# Fitting a nanobody to the protein O13800

An arginine stands out on a target strand that pairs with the nanobody's backbone, close to an acidic helix. The target is the protein with UniProt accession O13800.

Target sequence: MNQVTQFSGNSANLMLYWILKSYYSRFDRIMWIDTLGTFNPAALPLPCLEKTMLVRSFDAQGLKDAVDELESNLKSSEDQAYALCIDSFSNPIGLLMAQGNISFAHAFMMTLGRKCRILTRKFRLAVYLSTSLVYIKQLHLSKPALGNSWPFCLDHSYILEDQQHNKCLVHCNQSRKDLLGCSQLFLLLKGSFTHEYLTIDFYNGTPVSVSSKLHVSPSLYHSSTLNSPS

Starting nanobody: DVQLVESGGGLVQPGGSLRLSCAASGRTFSSYAVGWFRQAPGKEREFIGAISGSGGSTYYAVSEKGRFTISRDNSKNTLYLQMNSLRPEDTAVYYCAARSGYTRLSYSDYDYWGQGTLVTVSS

Predicted starting complex, target first:
């Protein structure tokens, strides 16, 4: 619960919806910061939506203001458990960088990321972020956006690699083992450390996994409709 | 201190649009978080959404699902609520409210209130 977790890739928001759908009963309040205007309330159950505040913030200052608002609410309601979802964190930071002052944008990003992490240590708060991937031609590989210093603000980082047929491979990019509260999710998404390798497919926000160590064929879930897990 | 006056309410048909205005008096308008609430007959006062003092973020109860847009014009000391795709269940008295500091969901945390403007959605 008390950690900052990043999901990177085109399907990262599906993981955010899946987390809330799975765990909303553990939170008293949820803040969803929508920086892209793409929030889909149909992806969440009504009881989850009733405790969710949607924040529309399309620039970096708006993102900071929303985090400051969360801090104020946490201070006034110390007994409540909160989830913060930011979809996407990288977009408003990227727009700030495009304005030309890269050093300011980097400092702004790092200050905000450190604040999120400090809040997860001080309060009953879990933070889930989505970010884009950046393709590196020289290595034929994609990595999370926001550069080399950004991971110091994270406890966990996962890369979602879209596959054909509504499949998505989830790779652990970074994890802190001293944060035991997420060991099961860490072990599942970090399947290379266990005796099994799992391919996790997401269909309408529902994960589907293969029970073998092979990298192929999901068999546990298959949606019969776009809005149903199977 | 700030004084708030809502306007723009009235009768509108289902599917229609309406824009409410909240005029504020005072030089400190930009230092207040300002929001919209509504109260349907027999119901408690319900948060619709708010905008921060800086105007950088807008906050919405998820039940609005993008039908409503909040904006502010600090040069005119005015807050707006644009309502689209109106439904009969949107019939209520709409209130604008302000507080010093950050936004809150609870109406009891807001210090300054307008008198309200009635919106009726019926065929």
């Amino acid at each position: 619960m008390n950690q900052v977790t990043q999901f990177s890739g085109n399907s990262a928001n599906l993981m955010l919806y899946w987390i809330l759908k799975s765990y909303y009963s553990r939170f008293d309040r949820i803040m969803w910061i929508d920086t892209l205007g793409t929030f889909n309330p149909a992806a969440l159950p009504l009881p989850c939506l009733e405790k969710t505040m949607l924040v529309r913030s399309f620039d970096a200052q708006g993102l900071k203001d929303a985090v400051d608002e969360l801090e104020s609410n946490l201070k006034s309601s110390e007994d409540q458990a909160y989830a913060l979802c930011i979809d996407s964190f990288s977009n408003p930071i990227g727009l700030l960088m495009a304005q030309g002052n890269i050093s300011f944008a980097h400092a702004f990003m790092m200050t905000l990321g450190r604040k999120c992490r400090i809040l997860t240590r001080k309060f009953r708060l879990a933070v889930y972020l989505s970010t884009s991937l950046v393709y590196i031609k020289q290595l034929h590989l994609s990595k999370p956006a926001l550069g080399n210093s950004w991971p110091f603000c994270l406890d966990h980082s996962y890369i979602l690699e879209d596959q054909q047929h509504n499949k998505c491979l989830v790779h652990c990019n970074q994890s802190r083992k001293d944060l035991l509260g997420c060991s099961q999710l860490f072990l599942l998404l970090k399947g290379s450390f266990t005796h099994e390798y799992l391919t996790i497919d997401f269909y309408n926000g529902t994960p589907v996994s293969v029970s073998s160590k092979l990298h192929v064929s999901p068999s546990l879930y298959h949606s019969s409709t776009l809005n149903s897990p199977s | 201190d700030v004084q708030l006056v809502e306007s723009g309410g009235g009768l509108v048909q289902p599917g229609g649009s309406l824009r409410l205005s909240c005029a504020a008096s005072g030089r400190t308008f930009s230092s207040y978080a300002v929001g919209w609430f509504r109260q349907a007959p027999g119901k408690e006062r319900e948060f619709i959404g708010a905008i921060s003092g800086s105007g950088g973020s807008t906050y919405y109860a998820v039940s609005e699902k993008g039908r409503f847009t909040i904006s502010r014009d600090n040069s005119k000391n005015t807050l707006y609520l644009q309502m689209n795709s109106l439904r009969p269940e949107d019939t209520a008295v709409y209130y604008c409210a302000a507080r010093s500091g950050y936004t809150r969901l609870s109406y009891s945390d807001y210090d300054y209130w307008g008198q309200g403007t009635l919106v009726t959605v019926s065929s």

All structures and binding outcomes here are computed predictions, not measurements. Numbering runs sequentially along each chain, without an antibody scheme, and residues belong to the binder unless marked as the target's.

At the start, Thr58 and Tyr60 make backbone hydrogen bonds with target Arg56 and Leu54, while CDR3 meets the helix around target Asp68 and Ser72. Each variant is made from, and compared with, the best design so far: the incumbent.

## Thr103 to Arg, Arg104 to Leu

Problem: In CDR3, Thr103 grazes target Glu69, and Arg104 hydrogen-bonds to target Ser72. What happens when they become Arg and Leu?

Solution: The pair is predicted to be tolerated, and the incumbent stays. Both new residues bond to target Glu69 through their backbones, perhaps offsetting the lost hydrogen bond.

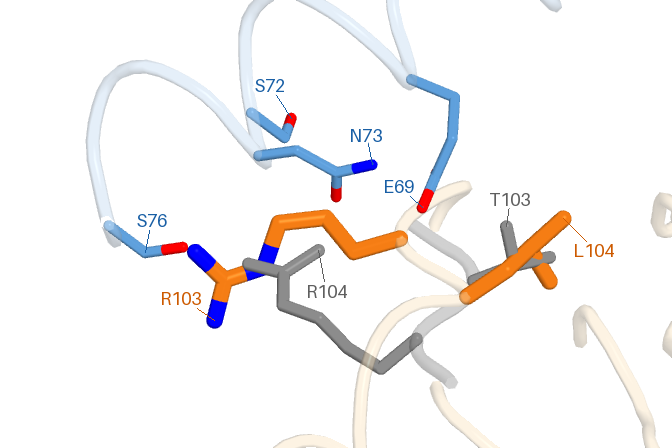
Thr103 to Arg and Arg104 to Leu (old side chains gray, new orange) beside target Glu69, Ser72, Asn73 and Ser76 (blue). Throughout, dashed lines are the polar contacts of just the one model drawn; the text follows the consensus of the predictions, so the two can differ.

## Arg104 to Ala

Problem: What if Arg104, the partner of target Ser72, shrinks to Ala?

Solution: The predicted effect is neutral, so the change is not kept. Ala104 merely brushes target Glu69, suggesting that the arginine's bond is dispensable.

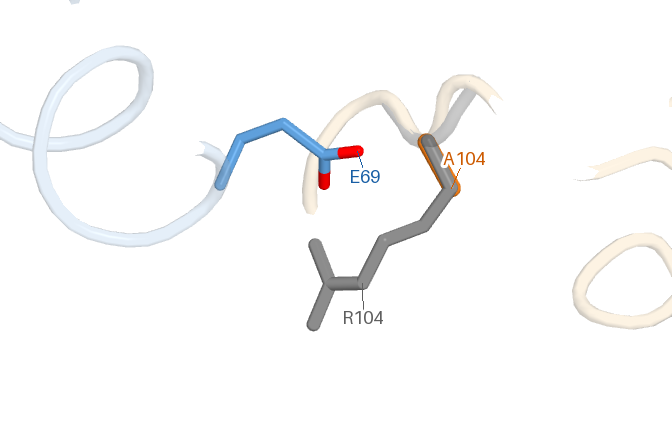
Arg104 to Ala near target Glu69, with the old binder overlaid on the new pose.

## Thr103 to Arg

Problem: Thr103 lies just within reach of target Glu69. How does Arg fare here on its own?

Solution: It is predicted to be tolerated, without displacing the incumbent. Arg103 finds no lasting partner, which may be why its charge adds nothing.

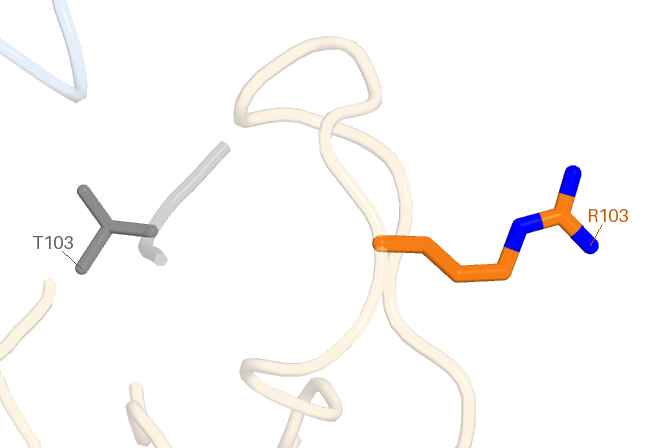
Thr103 to Arg, with the old binder overlaid on the new pose.

## Ser52 to Arg, Thr58 to Glu, Tyr102 to Phe

Problem: In CDR2, Ser52 skims target Asp65 and Thr58 pairs with target Arg56; in CDR3, Tyr102 rests on target Asp68. What do Arg, Glu and Phe do here?

Solution: Together they are predicted to be highly advantageous, and this variant becomes the incumbent. Arg52 forms a salt bridge with target Glu69 and bonds to the backbone of target Asp65. Glu58 keeps the backbone pairing and adds a salt bridge to target Arg56. Phe102 lies across target Asp68, Glu69 and Ser72. Complementary charges probably help, though no single change can be credited.

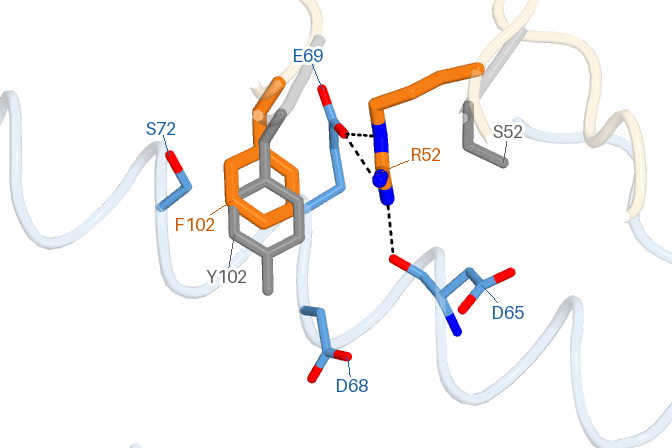
Tyr102 to Phe and Ser52 to Arg with target Asp65, Asp68, Glu69 and Ser72.

## Tyr59 to Val, Phe102 to Arg

Problem: Tyr59 in CDR2 covers target Met53, Val55 and Glu69, while Phe102 lines the helix. What follows from substituting Val and Arg?

Solution: This is predicted to be severely damaging, and the incumbent stands. Val59 reaches only target Val55. Arg102 meets target Asp68 and Ser72, while Arg52 switches its salt bridge from target Glu69 to target Asp59. Losing the broad aromatic surfaces is a plausible cause.

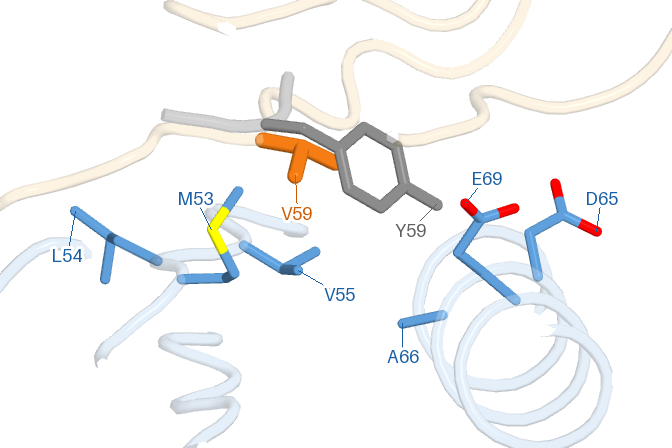
Tyr59 to Val with target Met53, Val55 and Glu69.

## Lys65 to Tyr, Thr103 to Arg, Ser106 to Phe

Problem: Framework Lys65 grazes target Pro41, Thr103 now hydrogen-bonds to target Glu69, and Ser106 in CDR3 has no steady partner. How do Tyr, Arg and Phe compare?

Solution: The combination is predicted to be advantageous and is carried forward. Tyr65 nestles against target Phe39, Leu54 and Arg56, hydrogen-bonding to the last. Phe106 covers target Met53 and Asn73. Arg103 makes little contact, so the rings' burial of nonpolar surface seems the likelier explanation, although neither is tested alone.

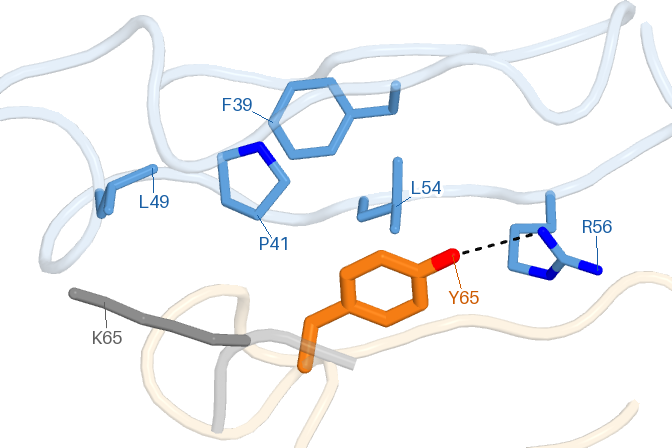
Lys65 to Tyr with target Phe39, Pro41, Leu54 and Arg56.

## Ser57 to Thr, Tyr59 to Phe, Phe102 to Thr, Phe106 to Tyr

Problem: Binder Ser57 bonds to target Ser57. Tyr59 touches target Val55 and Glu69; Phe102, target Asp68 and Glu69; Phe106, target Met53 and Asn73. What comes of changing them all?

Solution: The set is predicted to be damaging and is dropped. Thr57 bonds to target Asp65, Tyr106 to target Arg29, and Phe59 packs more widely. However, Thr102 offers only a backbone bond to target Ser72, and Arg52 loses its salt bridge. These losses may outweigh the gains.

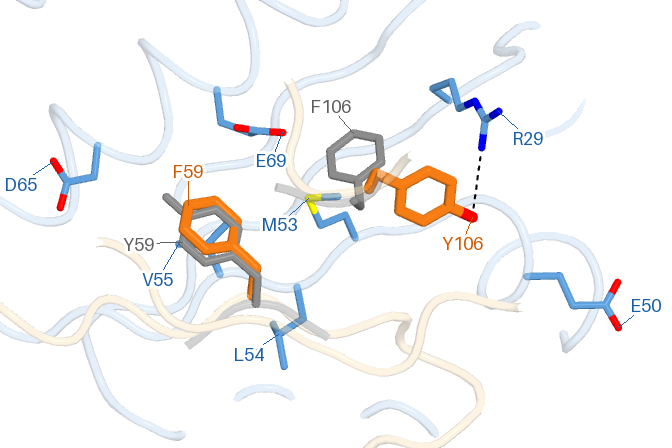
Tyr59 to Phe and Phe106 to Tyr with target Arg29, Met53, Val55 and Glu69.

## Tyr107 to Ser

Problem: Tyr107 in CDR3 lightly touches target Asn73, Ser77 and Tyr82. Does replacing it with Ser matter?

Solution: Serine is predicted to be tolerated, leaving the incumbent in place. It makes no stable contact, so the position seems peripheral.

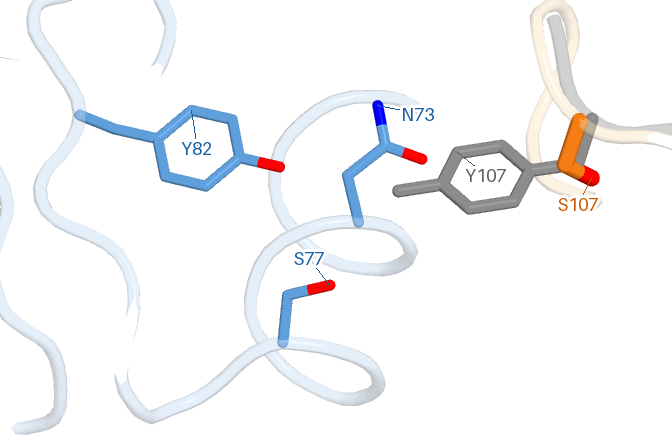
Tyr107 to Ser with target Asn73, Ser77 and Tyr82.

## Tyr59 to Phe, Tyr65 to Trp, Phe102 to Thr

Problem: Tyr59 and Phe102 both meet target Glu69, while Tyr65 sits against target Phe39, Leu54 and Arg56. What happens with Phe59, Trp65 and Thr102?

Solution: The variant is predicted to be very damaging and is discarded. Phe59 adds target Met53, but Thr102 disengages. Trp65 reaches target Pro41 while losing target Phe39 and the hydrogen bond to target Arg56, so its larger ring may fit less well.

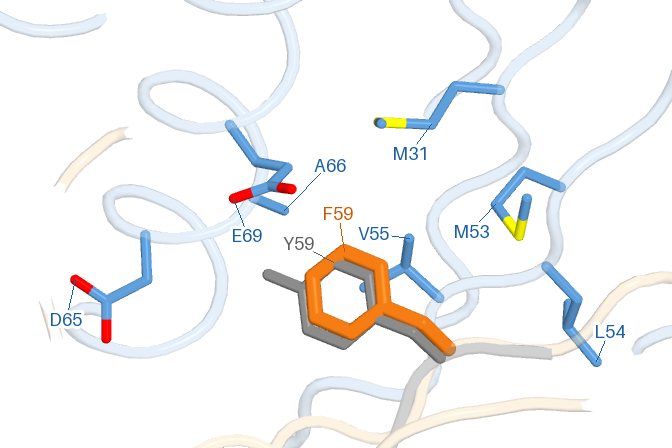
Tyr59 to Phe with target Met31, Met53, Val55 and Glu69.

## Tyr59 to Phe, Phe102 to Thr

Problem: What if the same changes are made beside target Glu69, with Tyr65 retained?

Solution: The pair is predicted to be damaging, and the incumbent remains. Phe59 again adds target Met53, while Thr102 scarcely reaches target Glu69. The milder setback implies that Trp65 contributes to the previous one.

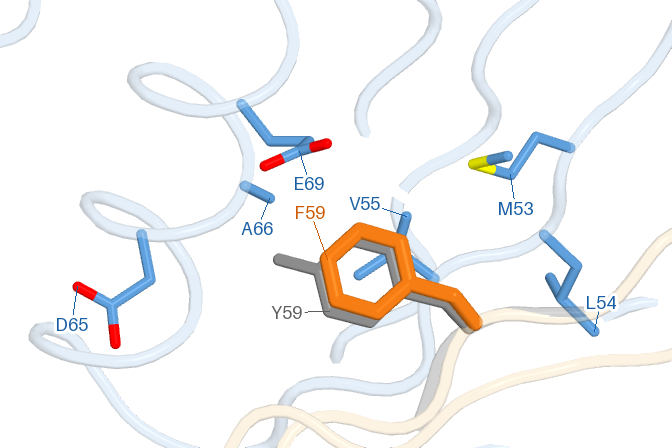
Tyr59 to Phe with target Met53, Val55, Ala66 and Glu69.

## Tyr59 to Phe, Phe102 to Ser

Problem: Tyr59 leans on target Val55 and Glu69, and Phe102 on target Asp68 and Glu69. How do Phe and Ser fare?

Solution: They too are predicted to be damaging and are set aside. Phe59 keeps the tyrosine's packing partners, but Ser102 makes only a backbone bond to target Ser72. Small polar residues may be poor substitutes for the ring, though Phe59 accompanies each of them.

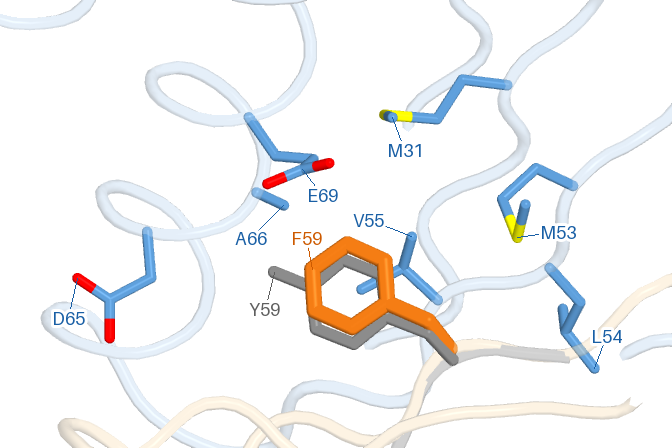
Tyr59 to Phe amid target Met31, Met53, Val55 and Glu69.

## Gly56 to Asn, Arg104 to Leu, Phe106 to Tyr

Problem: Gly56 in CDR2 has no steady partner, Arg104 now touches target Ser72, Asn73 and Ser76, and Phe106 covers target Met53 and Asn73. What do Asn, Leu and Tyr bring?

Solution: Predicted to be slightly advantageous, this variant becomes the incumbent. Asn56 skims the target around its Asp59, Leu104's backbone bonds to target Glu69, and Tyr106 rests on target Asn73. Nearby, Arg103 settles on target Ser72 and Leu105 on target Met53. Improved loop packing may narrowly outweigh the hydrogen bonds lost.

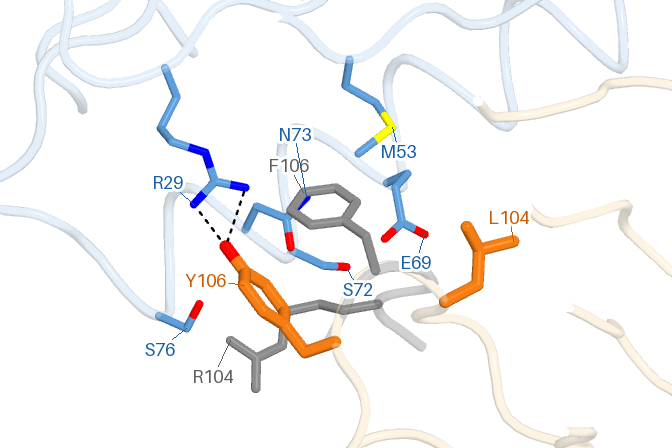
Phe106 to Tyr and Arg104 to Leu with target Met53, Glu69, Ser72 and Asn73.

## Arg52 to Thr, Ser57 to Thr

Problem: Arg52 lies against target Asp65 and pairs with target Glu69; binder Ser57 now only brushes the strand. What if both become Thr?

Solution: The changes are predicted to be damaging, and neither is kept. Thr57 bonds to target Ser57, but Thr52 loses contact and Phe102 gives up its helix packing. The arginine may both supply charge and help seat that ring.

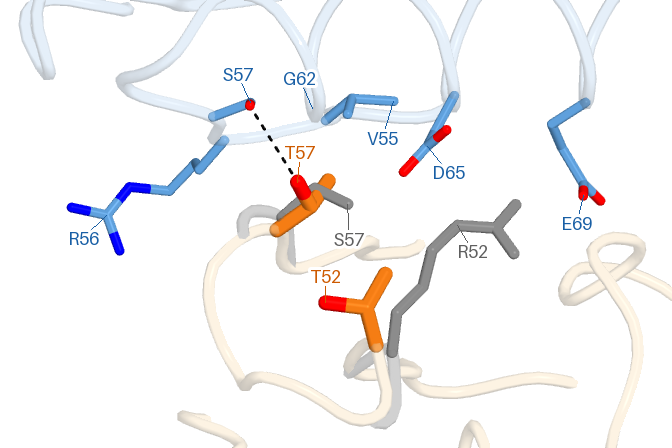
Ser57 to Thr and Arg52 to Thr with target Ser57, Asp65 and Glu69.

## Tyr59 to Phe, Arg103 to Lys

Problem: Tyr59 touches target Val55 and Glu69, and Arg103 touches target Ser72. How do their close relatives Phe and Lys compare?

Solution: The exchange is predicted to be damaging, so the incumbent holds. Phe59 adds target Met53 and Ala66, and Lys103 bonds to target Ser76. These gains do not explain the result, but the fit may suffer elsewhere: Val62 loses target Thr52's backbone bond, and Tyr65 leaves target Phe39.

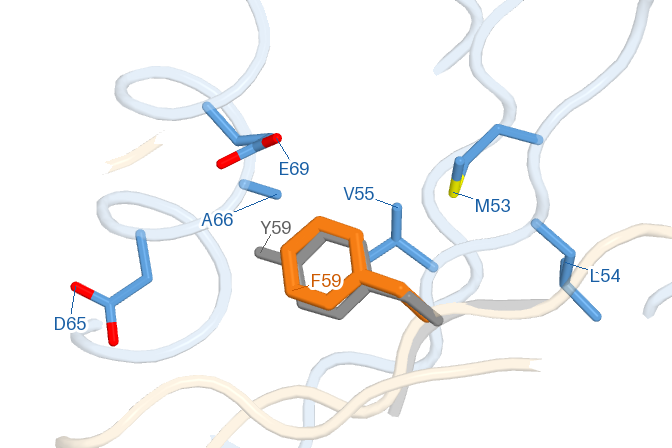
Tyr59 to Phe beside target Met53, Val55, Ala66 and Glu69.

## What this target wants

The best design overall is predicted to bind far better than the start. It carries Arg52, Asn56, Glu58, Tyr65, Phe102, Arg103, Leu104 and Tyr106.

Final sequence: DVQLVESGGGLVQPGGSLRLSCAASGRTFSSYAVGWFRQAPGKEREFIGAIRGSGNSEYYAVSEYGRFTISRDNSKNTLYLQMNSLRPEDTAVYYCAARSGFRLLYYSDYDYWGQGTLVTVSS

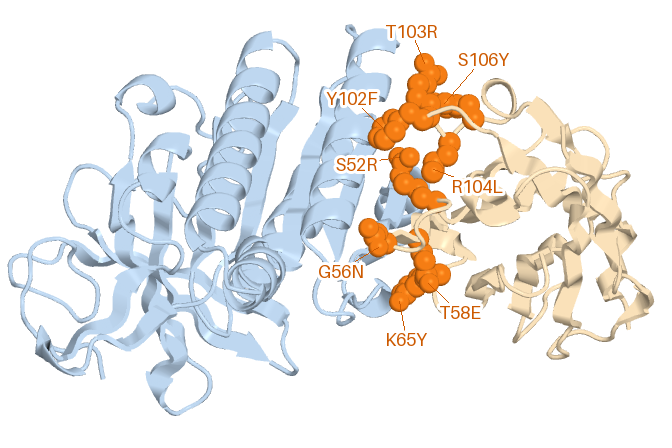
The final complex, with the target pale blue, the binder pale orange and side chains that differ from the start as orange spheres.

The predictions favor backbone pairing of binder positions 58, 60 and 62 with the target strand, supported by complementary charges: Arg52 facing target Glu69, and Glu58 facing target Arg56. They also favor Tyr59 between strand and helix, Phe102 along the helix, Val62 and Tyr65 over target Phe39 and Leu54, and an aromatic residue at 106. Positions 103, 104 and 107 appear more permissive.

They disfavor Trp65 and variants that remove Arg52 or the ring at 102. Every variant replacing Tyr59 also fares worse, even when Phe adds contacts. Because these changes come in groups, the preferences at individual positions remain inferences.